# Reshaping a Nanobody Loop by Loop Against an AbiEii/AbiGii Family Toxin

The target was a nucleotidyl transferase AbiEii/AbiGii toxin family protein from *Thermofilum*; the sequence used may be only one of its domains. Proteins of this family are best known as the toxin halves of bacterial toxin–antitoxin systems. The binder was a nanobody, a single antibody domain that meets its target through three loops, CDR1, CDR2 and CDR3. All structures and binding effects described here were predicted by a computer model; none was measured at the bench.

Target sequence: MLKPISVRLDEPLYGIPIVYLWGLDLKEALAEKLRAFYVRKSPRDLYDAWFLIHRGISIDLGLLEAKLQFYNLSFSTEEFFSAVTQIEDSWRAEMEPLIIGSLPSISEVKNTFLQVLGK

Starting binder sequence: EVQLQASGGGLVQAGGSLRLSCAASGRTRSIIASAWFRQAPGKEREFVTAIGWRSGITSYTDSVKGRFTISRDNAKNTVYLEMNSLKPEDTAVYYCATNTYLTGLSENSLDAYDYWGQGTQVTVSS

In silico complex, binder last:
């Protein structure tokens, strides 16, 4: 487990309380959000991962795989995008009340992950 | 439902060793991961270490790496914490915890665990 680091943010990450950002490595946070989405398929976790990517954080696939292996799981891009498909119909309803400002479409979010995961 | 019984705490001089045990009973086949947390007087409960029951993969907080070892005995449904080179700062009530379903949360999060033992006191004197 990587040590937390202090992070300054002028606006909250939607779905991540400000207190968690202080002292947390953002690469670790991104891997945690992806693992959480992969496991429980929550639109909030997908949004938080997308948000971190747009703040310039790259996915550390080795770290993500290690976090899954602790629970005896492995990462599959096919399973990841299947999970995205599973939450498409609920995306706007679940996320719109949580987001201050405009919510990206699920297609826009999906395209971001297609680009960064090479699928 | 799972029940956890922590034991093995005690008083030890700095530099000494202790071995804690956390025996699980009930629906133990549902256990996914086990962890030890500790709480010193006046402080919040903090993560010490965790082990995945099927994977055997371990995770440690930095302050205990190299001194503490978590292990499991699947036949006995028991998790152990071997504590060496103990320091007065290790003084706390040690709690074992398990989860029986995945929440997606980190193994170091209190909220990742749904069953908790009573705790066992570890006191390290100077």
């Amino acid at each position: 487990m990587l040590k937390p680091i202090s992070v300054r943010l002028d606006e909250p990450l939607y779905g991540i309380p400000i207190v968690y950002l202080w002292g947390l490595d953002l690469k670790e946070a991104l891997a945690e959000k992806l693992r959480a989405f992969y496991v429980r398929k929550s639109p909030r976790d997908l949004y938080d991962a997308w948000f971190l990517i747009h703040r310039g954080i790259s996915i550390d696939l080795g770290l993500l795989e290690a976090k899954l292996q602790f629970y005896n799981l492995s990462f599959s891009t096919e399973e990841f995008f299947s999970a995205v498909t599973q939450i498409e119909d609920s995306w706007r309803a679940e996320m719109e009340p949580l987001i201050i400002g405009s919510l990206p479409s699920i297609s826009e979010v999906k395209n971001t992950f297609l680009q960064v995961l090479g699928k | 439902e799972v029940q956890l019984q922590a034991s093995g705490g005690g008083l030890v001089q700095a530099g000494g060793s202790l071995r804690l045990s956390c025996a699980a009973s009930g629906r133990t086949r549902s256990i996914i991961a086990s962890a030890w947390f500790r709480q010193a007087p006046g402080k919040e409960r903090e993560f010490v270490t965790a082990i995945g029951w099927r994977s055997g993969i371990t995770s440690y907080t930095d302050s205990v790496k190299g001194r503490f070892t978590i292990s499991r005995d699947n036949a006995k449904n028991t998790v152990y914490l071997e504590m060496n080179s103990l320091k007065p700062e290790d003084t706390a009530v040690y709690y074992c915890a398990t989860n029986t379903y995945l929440t997606g949360l980190s193994e170091n999060s209190l909220d990742a665990y749904d069953y908790w033992g009573q705790g066992t006191q570890v006191t390290v004197s100077s």

Residues are numbered sequentially along each chain. The site combined helical residues (E32, R35, A36, V39, R40, Q69, F70, Y71) with loop residues (R8, L9, D10, N72, L73). It therefore offered greasy and aromatic surface around V39, F70 and Y71, basic charge at R35 and R40, and acidic charge at D10 and E32.

In the starting model, binder I32 (CDR1) lay against target Y71, while A33 (CDR1), A50 and I57 (CDR2) and E107 (CDR3) lay against F70. L102 (CDR3) covered V39 and Y71. This design was the first parent; each round changed the current parent, which was replaced only by a better variant.

## 1. Round 1: I32R, I51L, R54S, L105I

This round changed all three loops. I32 rested on target Y71, I51 grazed F70, R54 lay against N72, and the backbone of L105 hydrogen-bonded to Y71.

Regarding the target, the four-swap variant was predicted to be a far worse binder than the parent, which stayed. The model gave no dependable placement, so new contacts could not be read. I32R may have contributed by putting a charge where a greasy side chain had met an aromatic ring, but the swaps were not separated.

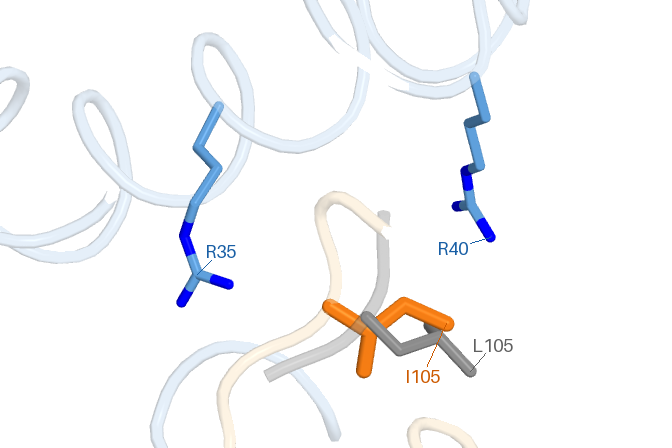
Close-up of L105I, with the old side chain gray, the new one orange, and target residues R35 and R40 blue. These views use one predicted model apiece and draw its polar contacts as dashes; the text counts only contacts that most of the models share.

## 2. Round 2: A33V, I51Q, S55A, E107P

A33 and E107 both touched target F70, and I51 skimmed it. The S55 side chain hydrogen-bonded to the F70 backbone.

Predicted binding strength for this variant seemed far lower than for the parent, which was kept. Again the binder could not be placed reliably. Proline restricts a loop's backbone, so E107P may have disturbed CDR3, though any of the four swaps could be responsible.

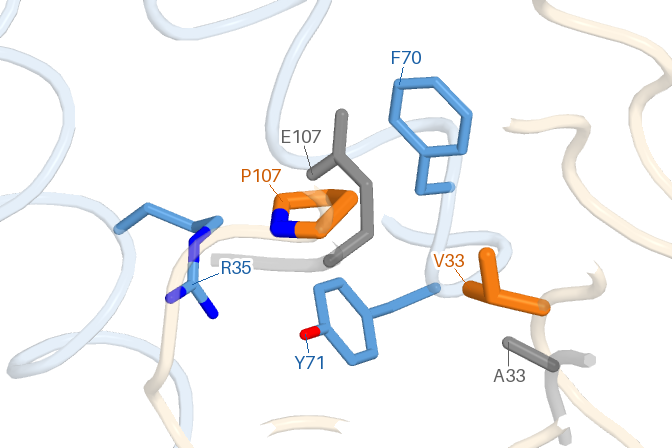
Close-up of E107P and A33V, with target residues R35, F70 and Y71.

## 3. Round 3: S55R, S59Y, N99F, N108L

S55 again brought its hydrogen bond to the F70 backbone. N99 only brushed Y71, while S59 and N108 had no steady contact with the target.

The computed annotation for this combination was affinity-neutral: about level with the parent, which was retained. R55 now lay against Q69, Y59 against F70, and F99 against F70 and Y71; L108 still touched nothing steadily. Elsewhere, L102 reached L73 and E107 hydrogen-bonded to Y71. The added aromatic contacts may have offset the lost S55 hydrogen bond.

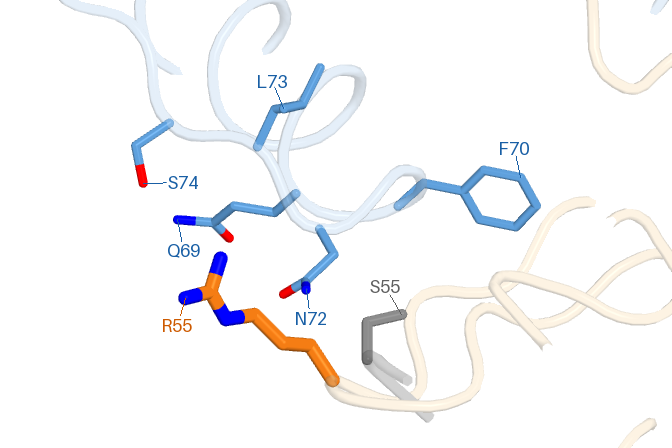
Close-up of S55R, with target residues Q69, F70, N72, L73 and S74.

## 4. Round 4: I32L, L102F, T103S, L105N

I32 sat on Y71, L102 covered V39 and Y71, T103 grazed R40, and the L105 backbone hydrogen-bonded to Y71.

As a result of these swaps, affinity was predicted to increase, and all four were carried into a new parent. F102 spanned R35, V39, Y71 and L73, and N105 hydrogen-bonded to R40. L32 kept the Y71 contact, and S103 still only grazed R40. N99 gained a hydrogen bond to Y71, whereas R54 lost its contact with N72. The larger, aromatic F102 plausibly helped by covering more surface, but the round did not isolate it.

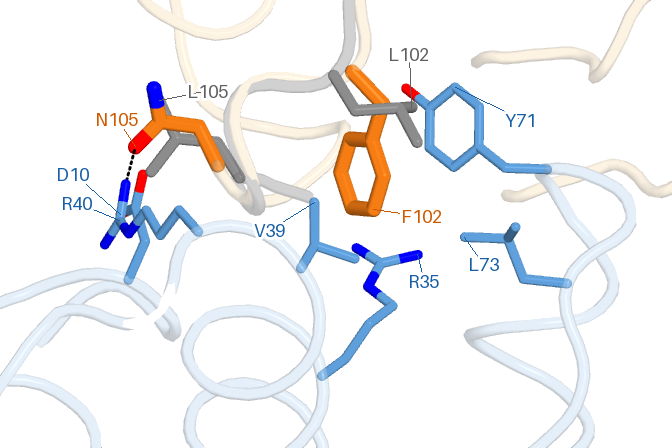
Close-up of L102F and L105N, with target residues D10, R35, V39, R40, Y71 and L73.

## 5. Round 5: F102S

This single swap tested F102, which lay across target R35, V39, Y71 and L73.

With F102S in place, the binder was predicted to underperform the parent by a large margin, so F102 stayed. S102 merely skimmed V39. The backbones of S103 and N105 gained hydrogen bonds to R35, but the E107 salt bridge with R35 disappeared, as did A33's contact with Y71. Serine is probably too small and polar to replace the ring on this greasy patch.

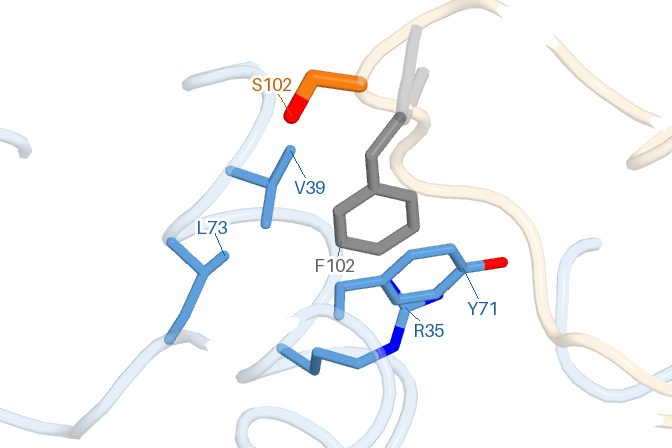
Close-up of F102S, with target residues R35, V39, Y71 and L73.

## 6. Round 6: G104Y

G104, in the middle of CDR3, passed close to target A36, V39 and R40 without a firm contact.

In the event of G104Y, affinity for the target would probably decrease sharply, according to the model; the parent was unchanged. No trustworthy pose emerged. The likely problem was bulk: a large side chain had been added where the loop ran close to the target.

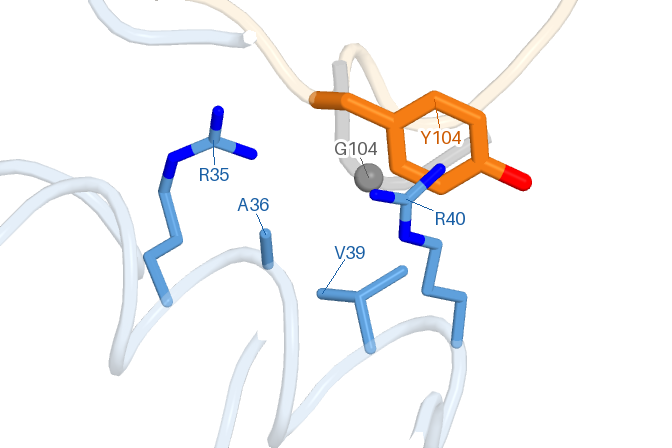
Close-up of G104Y, with target residues R35, A36, V39 and R40.

## 7. Round 7: S55A

S55 touched F70 and made two kinds of hydrogen bond: its side chain to the F70 backbone, and its own backbone to N72.

Regarding the target, the S55A variant was predicted to be a worse binder than the parent, which remained in place. A55 only grazed Q69. Alanine lacks the hydroxyl needed for the side-chain hydrogen bond, which probably explains part of the loss.

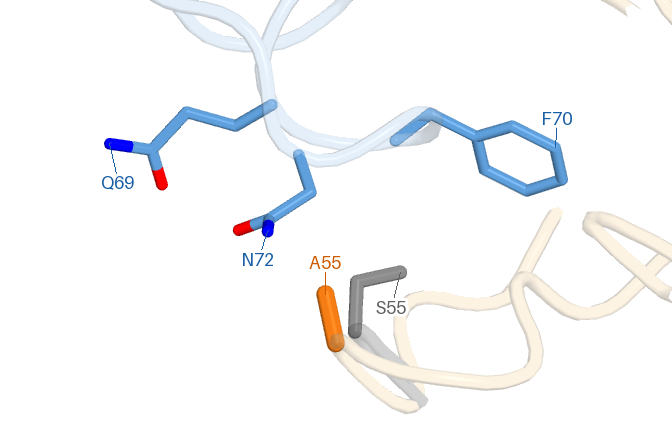
Close-up of S55A, with target residues Q69, F70 and N72.

## 8. Round 8: S103R

S103 did little more than skim target R40.

Predicted binding strength for the S103R variant seemed higher than for the parent, so R103 was carried forward. Its backbone hydrogen-bonded to R40. Nearby, N105 gained a side-chain hydrogen bond to D10 and a backbone one to R35. These contacts fit the improvement, but they do not show what the arginine side chain itself contributed.

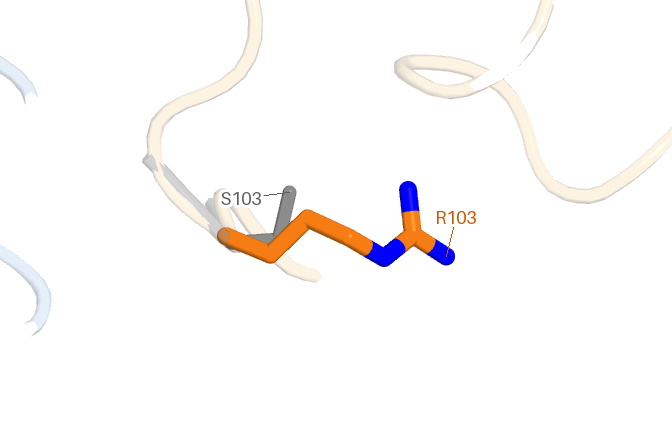
Close-up of S103R, where no target residue is close enough to be drawn.

## 9. Round 9: F102I

F102 still covered R35, V39, Y71 and L73 in the new parent.

The computed annotation for F102I was strongly affinity-reducing, and F102 was kept. I102 held on to R35, V39 and Y71 but not L73. Hydrogen bonds from N105 and S109 to D10 were lost, along with that from the S55 backbone to N72. Isoleucine is greasy but not aromatic, which suggests that greasiness alone was not enough here.

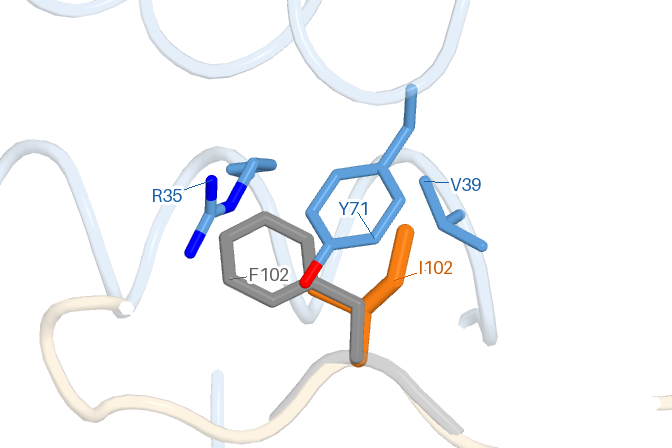
Close-up of F102I, with the old binder laid onto the new pose and target residues R35, V39 and Y71.

## 10. Round 10: N105K

N105 hydrogen-bonded to D10 through its side chain and to R35 through its backbone.

As a result of N105K, affinity was predicted to decrease greatly, and the parent stood. The model could not settle on a placement. Although lysine might have suited acidic D10, its positive charge was probably unwelcome near R35 and R40.

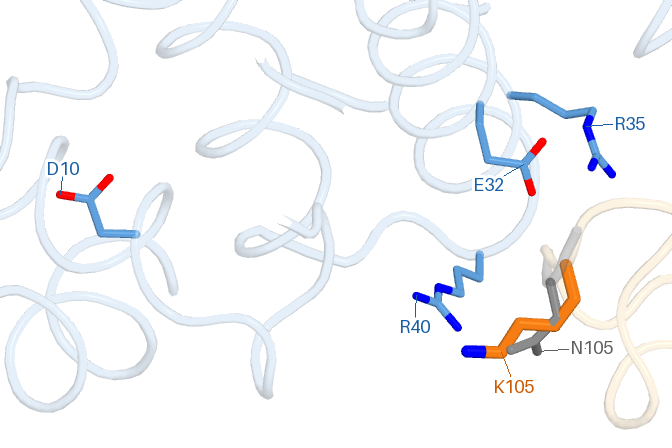
Close-up of N105K, with target residues D10, E32, R35 and R40.

## 11. Round 11: I57L, N105G, E107T, S109P

I57 lay against Q69 and F70, and N105 made its bonds to D10 and R35. E107 formed a salt bridge with R35 and touched F70, despite sitting near the like-charged E32. S109 hydrogen-bonded to D10.

With these swaps in place, the binder was predicted to fall far short of the parent, which was retained. No reliable pose was available. Loss of polar side chains facing D10 and R35 may have mattered, but the swaps' effects cannot be divided.

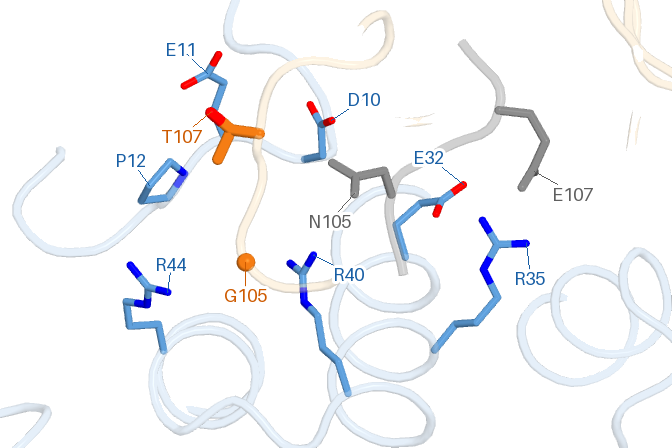
Close-up of E107T and N105G, with the variant laid onto the earlier design's pose and target residues D10, E11, P12, E32, R35, R40 and R44.

## 12. Round 12: L32V, R54L, R103W, E107Y

L32 rested on Y71, R54 brushed N72, and the R103 backbone hydrogen-bonded to R40. E107 supplied the salt bridge to R35.

In the event of these four swaps, affinity would probably drop steeply, by the model's estimate; none was adopted. The variant's position was too uncertain to interpret. E107Y removed the charge that paired with R35, one possible cause among four.

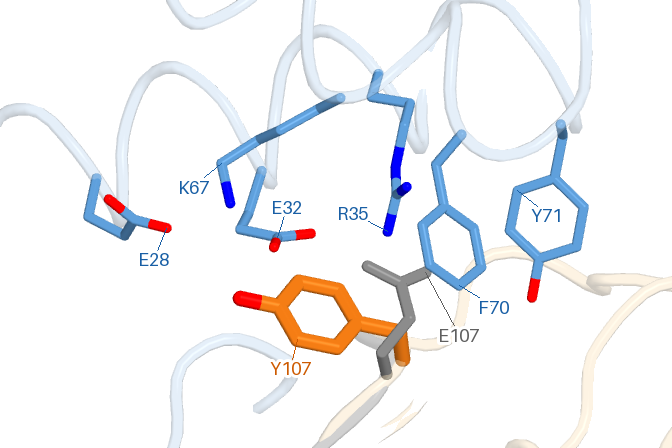
Close-up of E107Y, with the variant laid onto the earlier design's pose and target residues E28, E32, R35, K67, F70 and Y71.

## 13. Round 13: G104A

G104 came up again, still close to A36, V39 and R40. This swap added just one methyl group.

Regarding the target, the G104A variant was predicted to be a far worse binder than the parent, which did not change. Here too the pose was unreliable. Together with G104Y, the result suggests that this position has little room for any side chain.

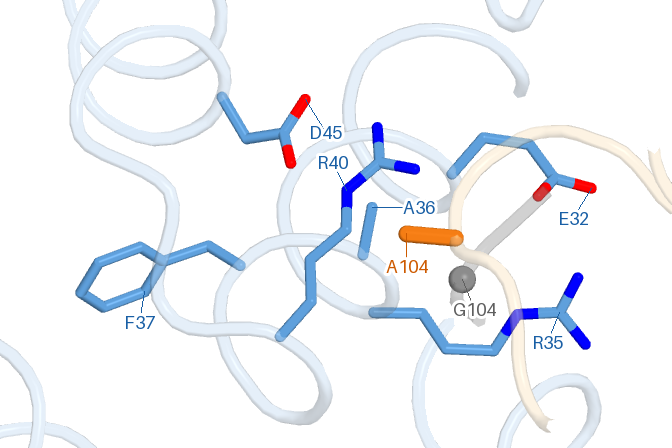
Close-up of G104A, with the variant laid onto the earlier design's pose and target residues E32, R35, A36, F37, R40 and D45.

## 14. Round 14: F102E

F102 contacted R35, V39, Y71 and L73; the swap placed an acid beside basic R35.

Predicted binding strength for the F102E variant seemed far lower than for the parent, so F102 remained. E102 did form a salt bridge with R35 and still touched V39 and Y71. However, E107 lost its own salt bridge with R35, and R103 its backbone hydrogen bond to R40. The new charge pair probably replaced an existing one while giving up the aromatic ring.

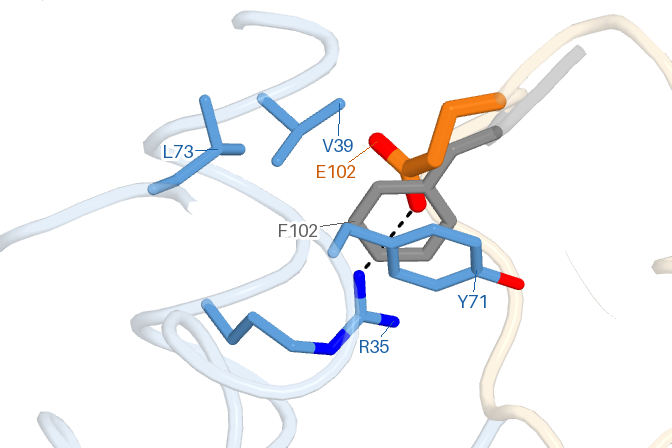
Close-up of F102E, with target residues R35, V39, Y71 and L73.

## 15. Round 15: G52N, I57N, F102I, R103H

G52 grazed F70, I57 covered Q69 and F70, F102 kept its four contacts, and the R103 backbone bonded to R40.

The computed annotation for this set was strongly affinity-reducing, and the parent stayed. No pose could be trusted. F102I alone had already been predicted to be far worse, so it could account for the result; the other three swaps remain unjudged.

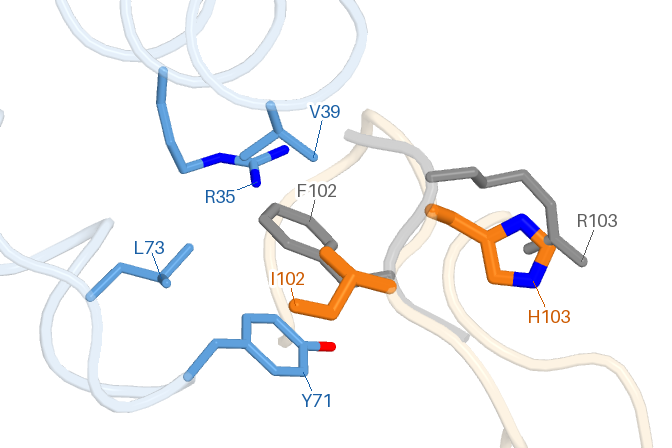
Close-up of F102I and R103H, with target residues R35, V39, Y71 and L73.

## 16. Round 16: A50G, F102S, G104P, S106D

A50 touched F70, F102 spanned its usual patch, G104 ran close to A36, V39 and R40, and S106 hydrogen-bonded to E32.

As a result of these swaps, affinity was predicted to decrease greatly, leaving the parent as it was. The placement was again unreliable. F102S had been far worse by itself, so it probably contributed; the shares of the other swaps are unknown.

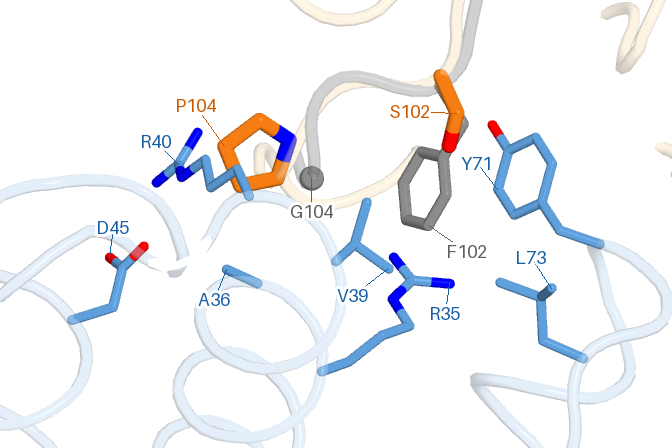
Close-up of F102S and G104P, with the variant laid onto the earlier design's pose and target residues R35, A36, V39, R40, D45, Y71 and L73.

## 17. Round 17: N108D

N108 lightly touched target L9, near the end of CDR3.

With N108D in place, the binder was predicted to underperform the parent, which was kept. D108 had no steady contact. The S106 backbone gained a hydrogen bond to D10, but the backbone bonds from S55 to N72 and N105 to R35 were lost, as was F102's contact with L73. A negative charge near acidic D10 was probably unfavorable.

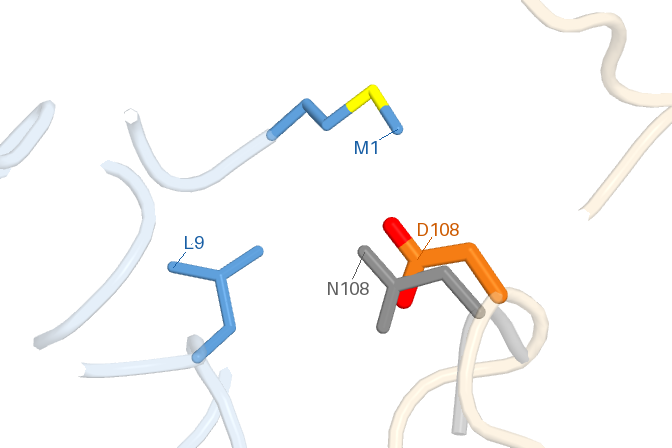
Close-up of N108D, with target residues M1 and L9.

## The final design

The best design was the parent set in round 8. It differed from the start by I32L, L102F, T103R (reached through serine) and L105N. It was predicted to bind better than the start, with moderate confidence in its modelled interface.

Final binder sequence: EVQLQASGGGLVQAGGSLRLSCAASGRTRSILASAWFRQAPGKEREFVTAIGWRSGITSYTDSVKGRFTISRDNAKNTVYLEMNSLKPEDTAVYYCATNTYFRGNSENSLDAYDYWGQGTQVTVSS

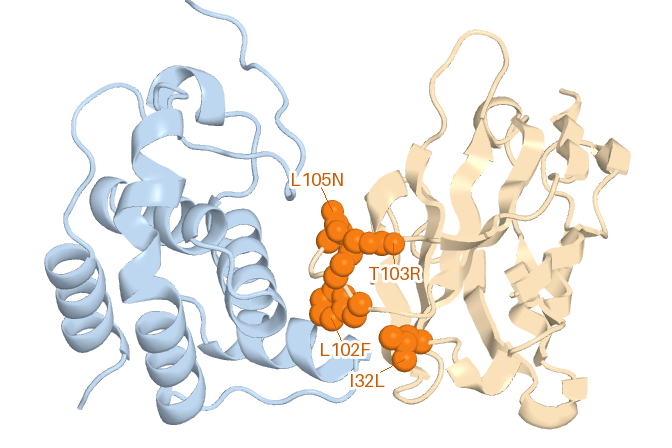
The whole final complex, with the target pale blue, the binder pale orange, and the side chains that differ from the start shown as orange spheres.

## What this target wants from a binder

The predictions favor a CDR3 built around an aromatic residue at 102, covering target R35, V39, Y71 and L73. Serine, isoleucine and glutamate each failed there when tried alone. Next to it, 104 should stay glycine, since even alanine was predicted to be costly.

Around that center, the predictions favor polar side chains matched to their neighbors. Asparagine at 105 suited D10, while lysine was strongly disfavored. Arginine at 103 helped, for reasons the contacts leave partly open. E107 paired with R35, and S106 and S109 bonded to E32 and D10, but these three were changed only in combinations, so their importance is less certain. An added acid at 108 is best avoided.

In CDR2, serine at 55 is favored over alanine for its hydrogen bond to the F70 backbone; arginine was tolerated in one combination. Small or greasy residues at 32, 33, 50 and 57 fit the F70 and Y71 surface, though no swap there was tested alone. In general, the predictions warn against trimming the ring at 102, crowding 104, or adding charge without checking which charges already lie nearby.